# Designing a minibinder against a bacterial PCRF domain-containing protein

The target is a bacterial PCRF domain-containing protein.

Target sequence: MAAPATVARRIDASLRDLEAEVSFLPQLAAYWPEESETAQVSYMLEWDELMDRLRGLERDYRSGQMTSEQAERYRALLRKLEEALPIIERLGLTRPPVTLQP

Starting binder: SEFIKKMTREDAEVLLKAVEKLIEYKEEFPGDIEGIERYNKLAQRVKKVFGVDLSDEDVDLLKELAEELEEYIEENQ

All structures and outcomes here are computed predictions, and none was measured in an experiment.

## Helix 3 and beyond

Round 1 tested R38K+K41A, a variant predicted to bind less avidly than the starting design, which remained the current lead. The binder's Arg38 had formed a salt bridge with target Asp52, whereas lysine kept only the unfavorable proximity to target Arg55. Binder Lys41 had rested against target Met44 and hydrogen-bonded to the backbone of Gly92, and alanine did neither. Either loss could have been responsible.

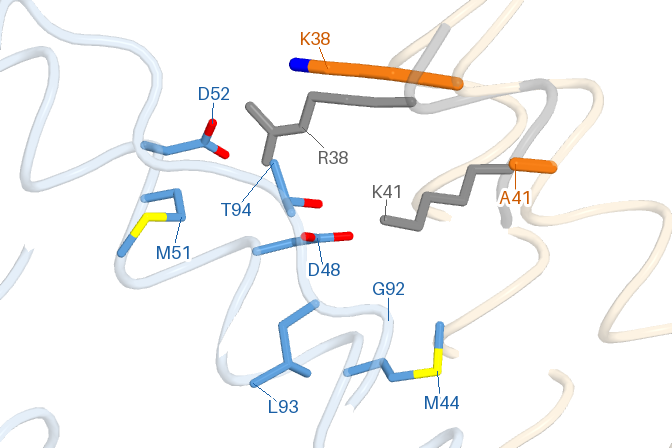
R38K+K41A near target Met44, Asp52 and Gly92, with old side chains gray, new ones orange and target residues blue. In every panel, a dashed line is a polar contact in that particular model; the text counts only contacts that most of the models share.

With E34A+R45F in round 2, the binder's predicted hold loosened sharply. Binder Glu34 had paired with target Arg55, while binder Arg45 had hydrogen-bonded to target Gln40 and leaned on Met44. The variant could not be placed on the target with confidence, so its new contacts were unknown.

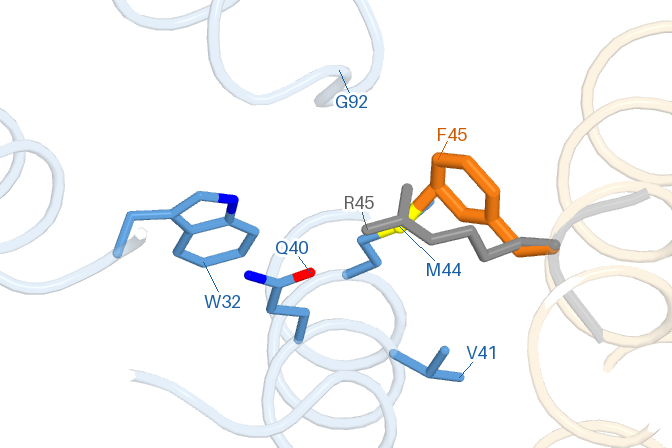
R45F beside target Gln40, Val41 and Met44.

In round 3, E70R left the binder's predicted potency about the same and was not kept. Neither side chain at this helix 4 position made a lasting target contact. Binder Arg38 picked up a contact with target Thr94, without evident benefit.

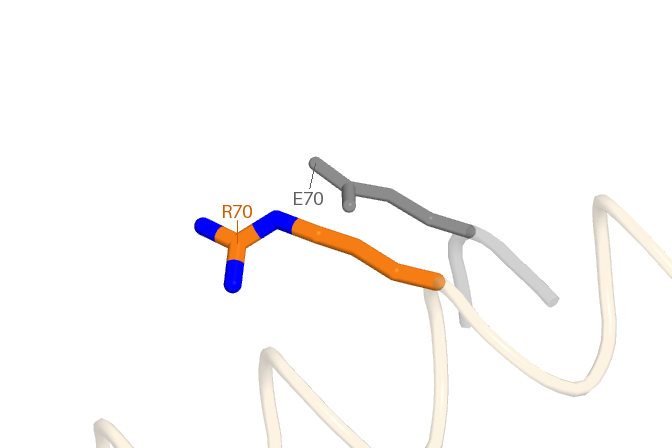
E70R, with no target residue close enough to be drawn.

## Around the target's Asp48 and Asp52

With Y25L in round 4, the binder was predicted to bind more avidly, and this variant became the current lead. Binder Tyr25 had hydrogen-bonded to target Asp48, while leucine made no steady contact. However, binder Lys21 now lay against Asp48 and formed a salt bridge with it, and binder Arg38 touched target Thr94. Removing the tyrosine may have opened the acid to a charged partner, so a lost hydrogen bond need not be a net loss.

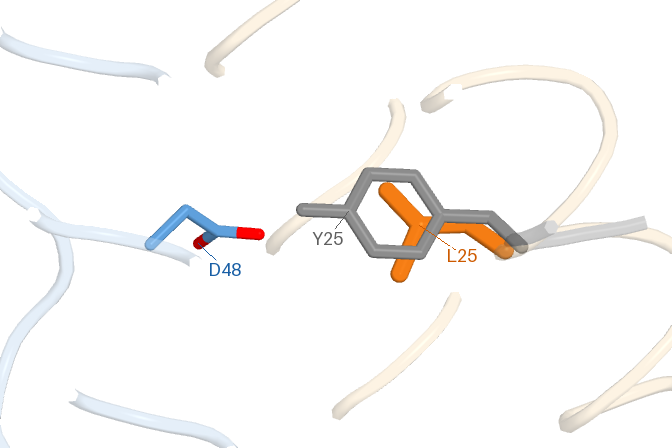
Y25L beside target Asp48.

Round 5 brought E24D+R38A, a variant expected to bind far less avidly than the current lead. Shortening binder Glu24 withdrew its negative charge from target Glu49 and Asp52, which should have eased repulsion. But Ala38 gave up arginine's salt bridges, by then to both target Asp48 and Asp52, and binder Lys21 lost its bridges to target Asp48 and Glu49. The damage to this charged network was the likelier cause.

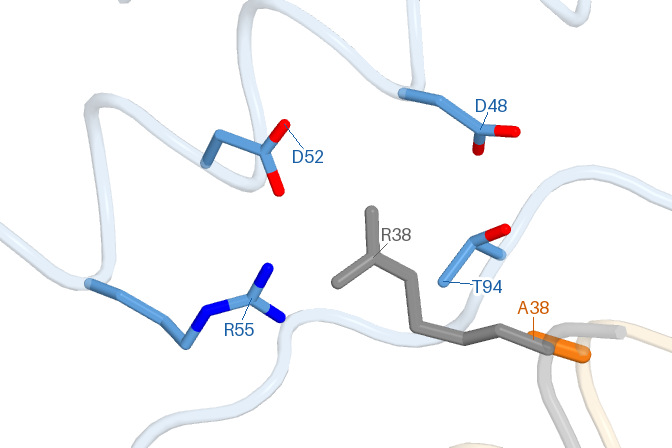
R38A near target Asp48, Asp52, Arg55 and Thr94.

## Along the target's Thr38, Val41 and Leu45

When D11S+L42M was introduced in round 6, the predicted hold loosened. Binder Asp11 had hydrogen-bonded to target Thr38, which the shorter serine only grazed. Binder Met42 kept leucine's contact with target Leu45 and added Met44. That extra packing may have failed to repay the lost hydrogen bond, or methionine may itself have fitted less well.

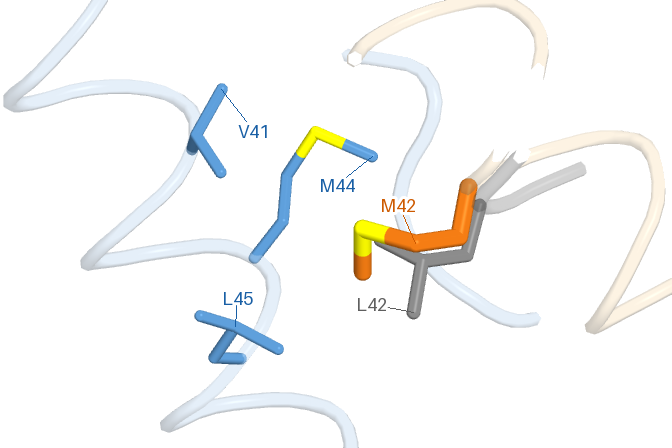
L42M beside target Val41, Met44 and Leu45.

In round 7, A18Q+E34L made the binder far less potent in the prediction. Binder Gln18 still met target Leu45, as alanine had, but binder Leu34 could not form glutamate's salt bridge with target Arg55. The whole binder shifted, parting its Val14 from target Val41 and its Lys21 from target Asp48. Crowding at position 18 and the lost charge pair were both plausible causes.

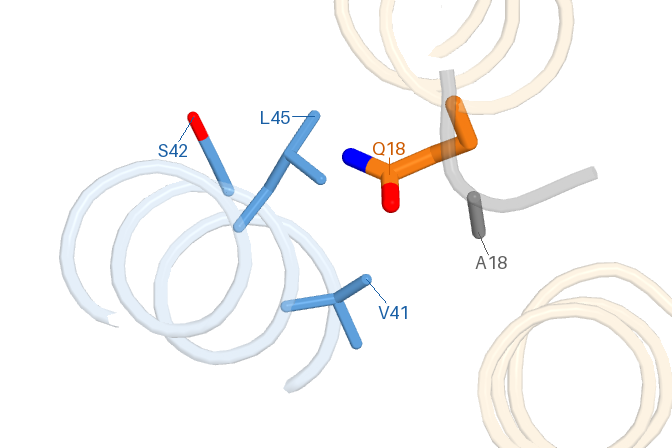
A18Q near target Val41, Ser42 and Leu45.

With E34K+R45L in round 8, the binder was expected to bind less avidly. Binder Leu45 touched target Val41 and Met44, just as arginine did in the current lead. Binder Lys34, however, lost glutamate's contacts with target Arg55 and Pro97. Putting a positive charge where an acid had paired with arginine probably contributed.

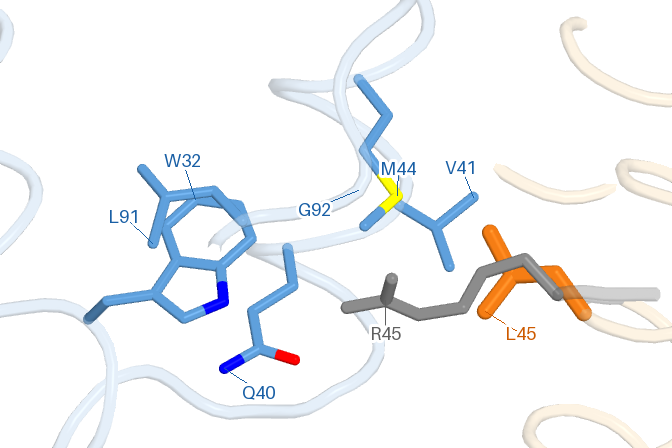
R45L near target Val41 and Met44.

The E24M+R45E variant of round 9 was predicted to bind about as well as the current lead and was not kept. Methionine removed binder Glu24's repulsion with target Glu49 and Asp52. Binder Glu45 retained target Met44 but lost Val41, and smaller contacts came and went around the target's loop. Arginine thus seemed dispensable at position 45, although opposing effects may have canceled.

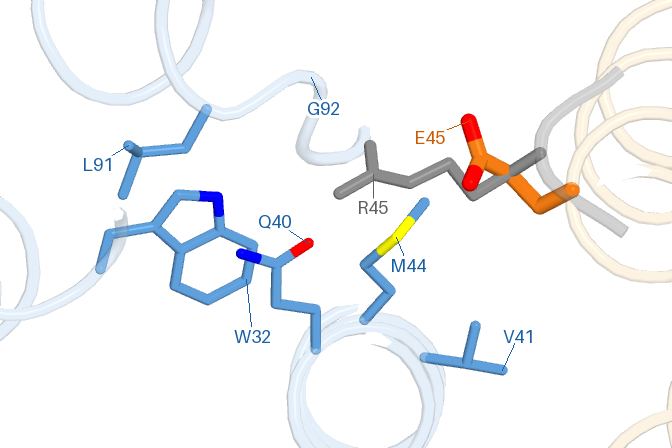
R45E near target Val41, Met44 and Gly92.

With A18N alone in round 10, the predicted hold loosened. Binder Ala18 had sat snugly against target Leu45, whereas asparagine only brushed Leu45 and Val41. Binder Lys21 lost its salt bridge to target Asp48, and binder Arg45 gained one. Together with round 7, this suggested that a larger, polar amide suits this hydrophobic spot poorly.

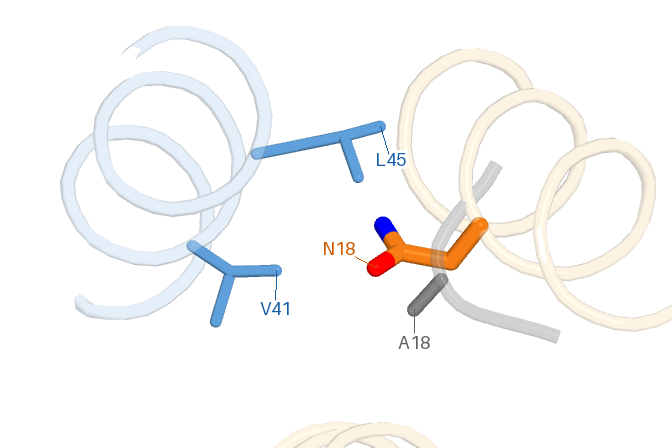
A18N beside target Val41 and Leu45.

## The target's loop and neighboring side chains

In round 11, E34W+R38Q left the binder neither more nor less potent by prediction, and the current lead stayed. Both binder positions lost their salt bridges, and binder Lys21 lost its bridge to target Asp48. In exchange, binder Trp34 lay against target Arg95 and Pro97, while binder Gln38 and Lys41 touched target Thr94. Broad aromatic packing on the loop may have offset the missing charge pairs.

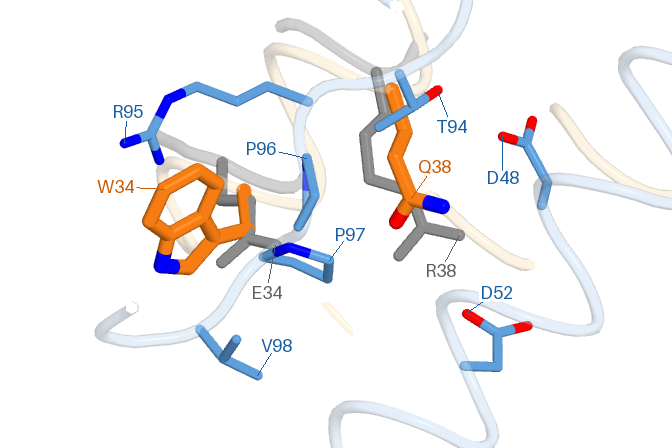
E34W+R38Q near target Asp48, Asp52, Thr94, Arg95 and Pro97.

With F29M+R45A in round 12, the binder was predicted to bind more avidly, and both mutations entered the current lead. Phe29, in a binder loop, had rested on target Arg55, which methionine only skimmed. Binder Ala45 kept target Met44 but no longer reached Val41. These reduced contacts did not explain the gain, and neither mutation could be credited alone.

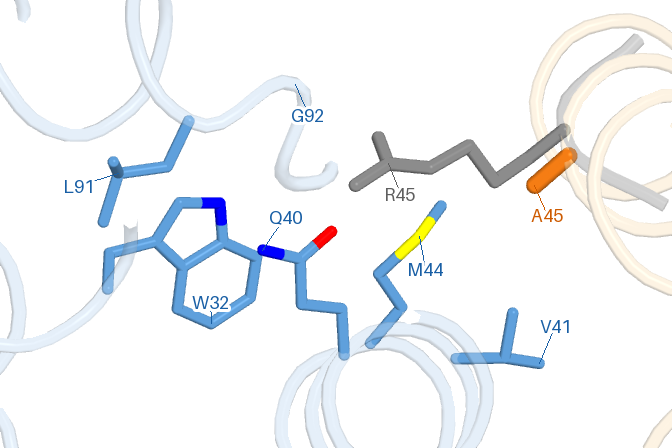
R45A near target Val41 and Met44.

Round 13 tested E24Q+D32T, a variant expected to bind more avidly, and it became the current lead. Binder Gln24 lightly touched target Glu49 and Asp52 without glutamate's repelling charge. Binder position 32 made no steady contact before or after, while binder Lys41 gained target Thr94. Relief of repulsion was a reasonable inference, but D32T was not tested separately, and removing the same charge in round 9 had brought no net gain.

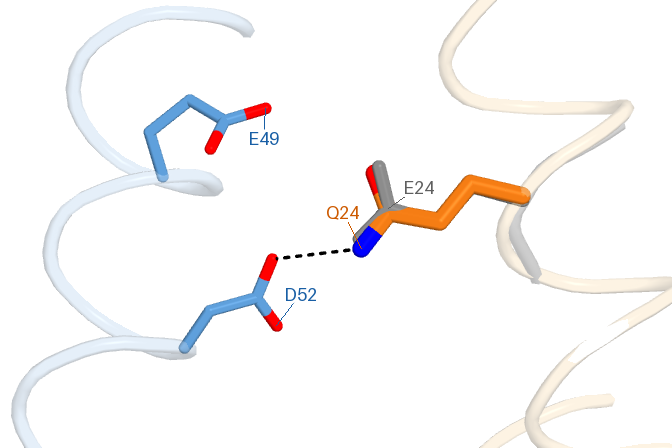
E24Q beside target Glu49 and Asp52.

With R38L alone in round 14, the predicted hold loosened greatly. Binder Leu38 still touched target Thr94 but could not bridge to Asp48 or Asp52. As in round 5, binder Lys21 also lost its bridges to target Asp48 and Glu49. Arg38 therefore appeared to support the wider charged network. Glutamine had been tolerated here alongside Trp34, perhaps through its polarity or the tryptophan's added packing.

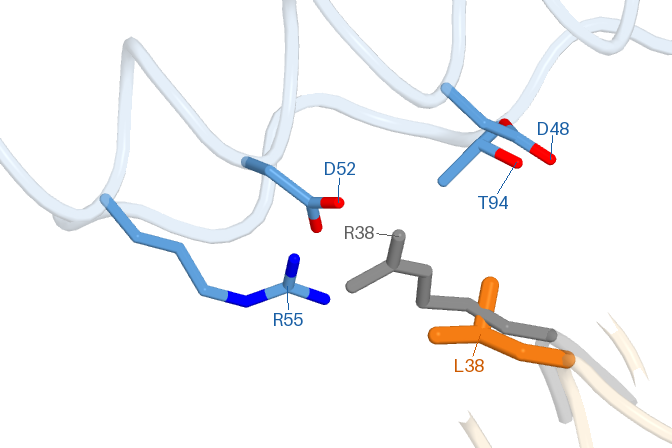
R38L near target Asp48, Asp52, Arg55 and Thr94.

In round 15, Q24H+E34Q lowered the binder's predicted potency. Binder His24 made only a glancing contact with target Asp52. Binder Gln34 exchanged the salt bridge with target Arg55 for contact with Pro97, while binder Met29 settled against Arg55. Because glutamine resembles glutamate in shape, the result hinted that the charge mattered, though histidine could have shared the blame.

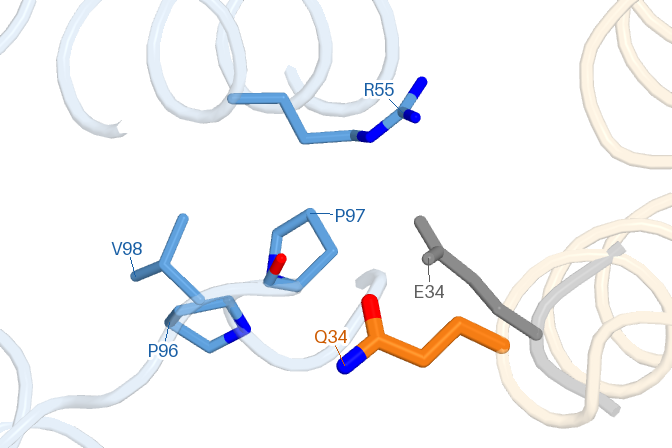
E34Q near target Arg55 and Pro97.

With A45Y in round 16, the binder was expected to bind less avidly. Binder Tyr45 touched target Met44, as alanine had, but binder Lys41 lost its packing against target Leu93 and Thr94. The ring may have been too bulky to let helix 3 sit close to that loop, a reading consistent with the phenylalanine variant of round 2.

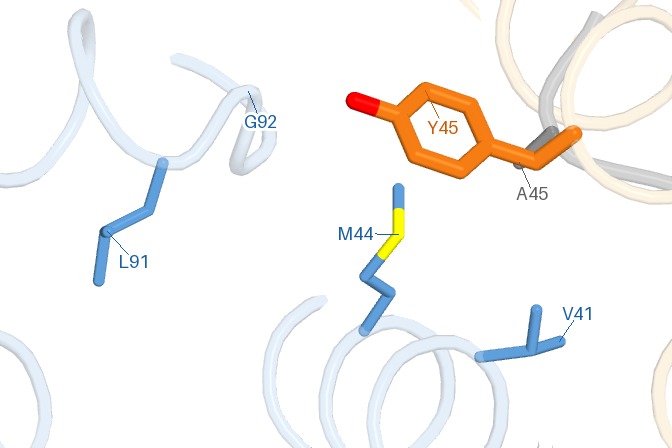
A45Y near target Val41, Met44 and Gly92.

The K17R+Q24A variant of round 17 was predicted to bind about as well as the current lead and was not kept. Binder Lys17 had grazed target Leu45, and arginine added only a faint touch on Ser42. Binder Ala24 lost glutamine's light contacts with target Glu49 and Asp52, suggesting that these had contributed little.

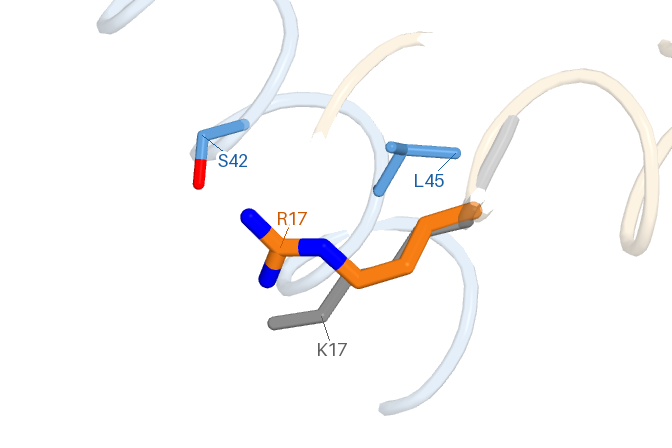
K17R beside target Ser42 and Leu45.

## What the target asks of a binder

The best design was the lead from round 13, carrying E24Q+Y25L+F29M+D32T+R45A. Its interface was modelled with confidence, and it was predicted to bind far more avidly than the starting design.

Final binder: SEFIKKMTREDAEVLLKAVEKLIQLKEEMPGTIEGIERYNKLAQAVKKVFGVDLSDEDVDLLKELAEELEEYIEENQ

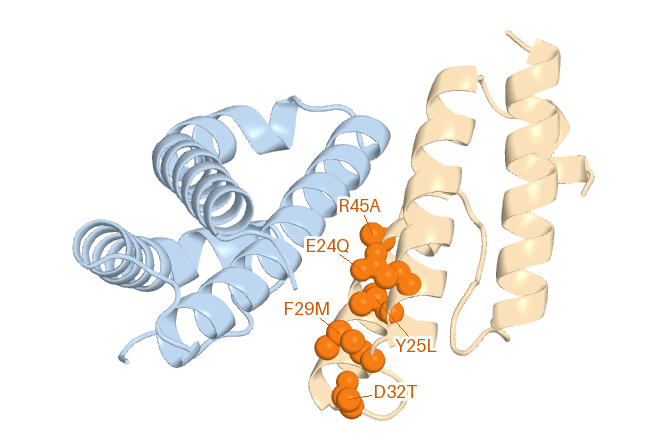
The final complex, with the target pale blue, the binder pale orange and side chains that differ from the start as orange spheres.

The predictions favored positive side chains facing the target's Asp48, Glu49 and Asp52, supplied by binder Lys21 and Arg38. Nearby, they favored leucine over tyrosine at binder position 25 and, less certainly, an uncharged residue at 24. Glutamate at binder position 34 suited target Arg55, although it was only ever changed alongside another residue. Trp34 with Gln38 offered an alternative of similar predicted strength.

The hydrophobic contact came from binder Val14, Ala18, Leu42, Ala45, Val49 and Phe50, covering target Val41, Met44 and Leu45. Val14, Val49 and Phe50, like Lys21, were never mutated, so their roles rested on modelled contacts alone. At the edges, binder Asp11 hydrogen-bonded to target Thr38, and binder Lys41 lay against target Leu93 and Thr94.

Overall, the predictions favored keeping binder positions 18 and 45 small and preserving the salt bridges. They argued against amides at 18, aromatic rings at 45 and nonpolar replacements for Arg38.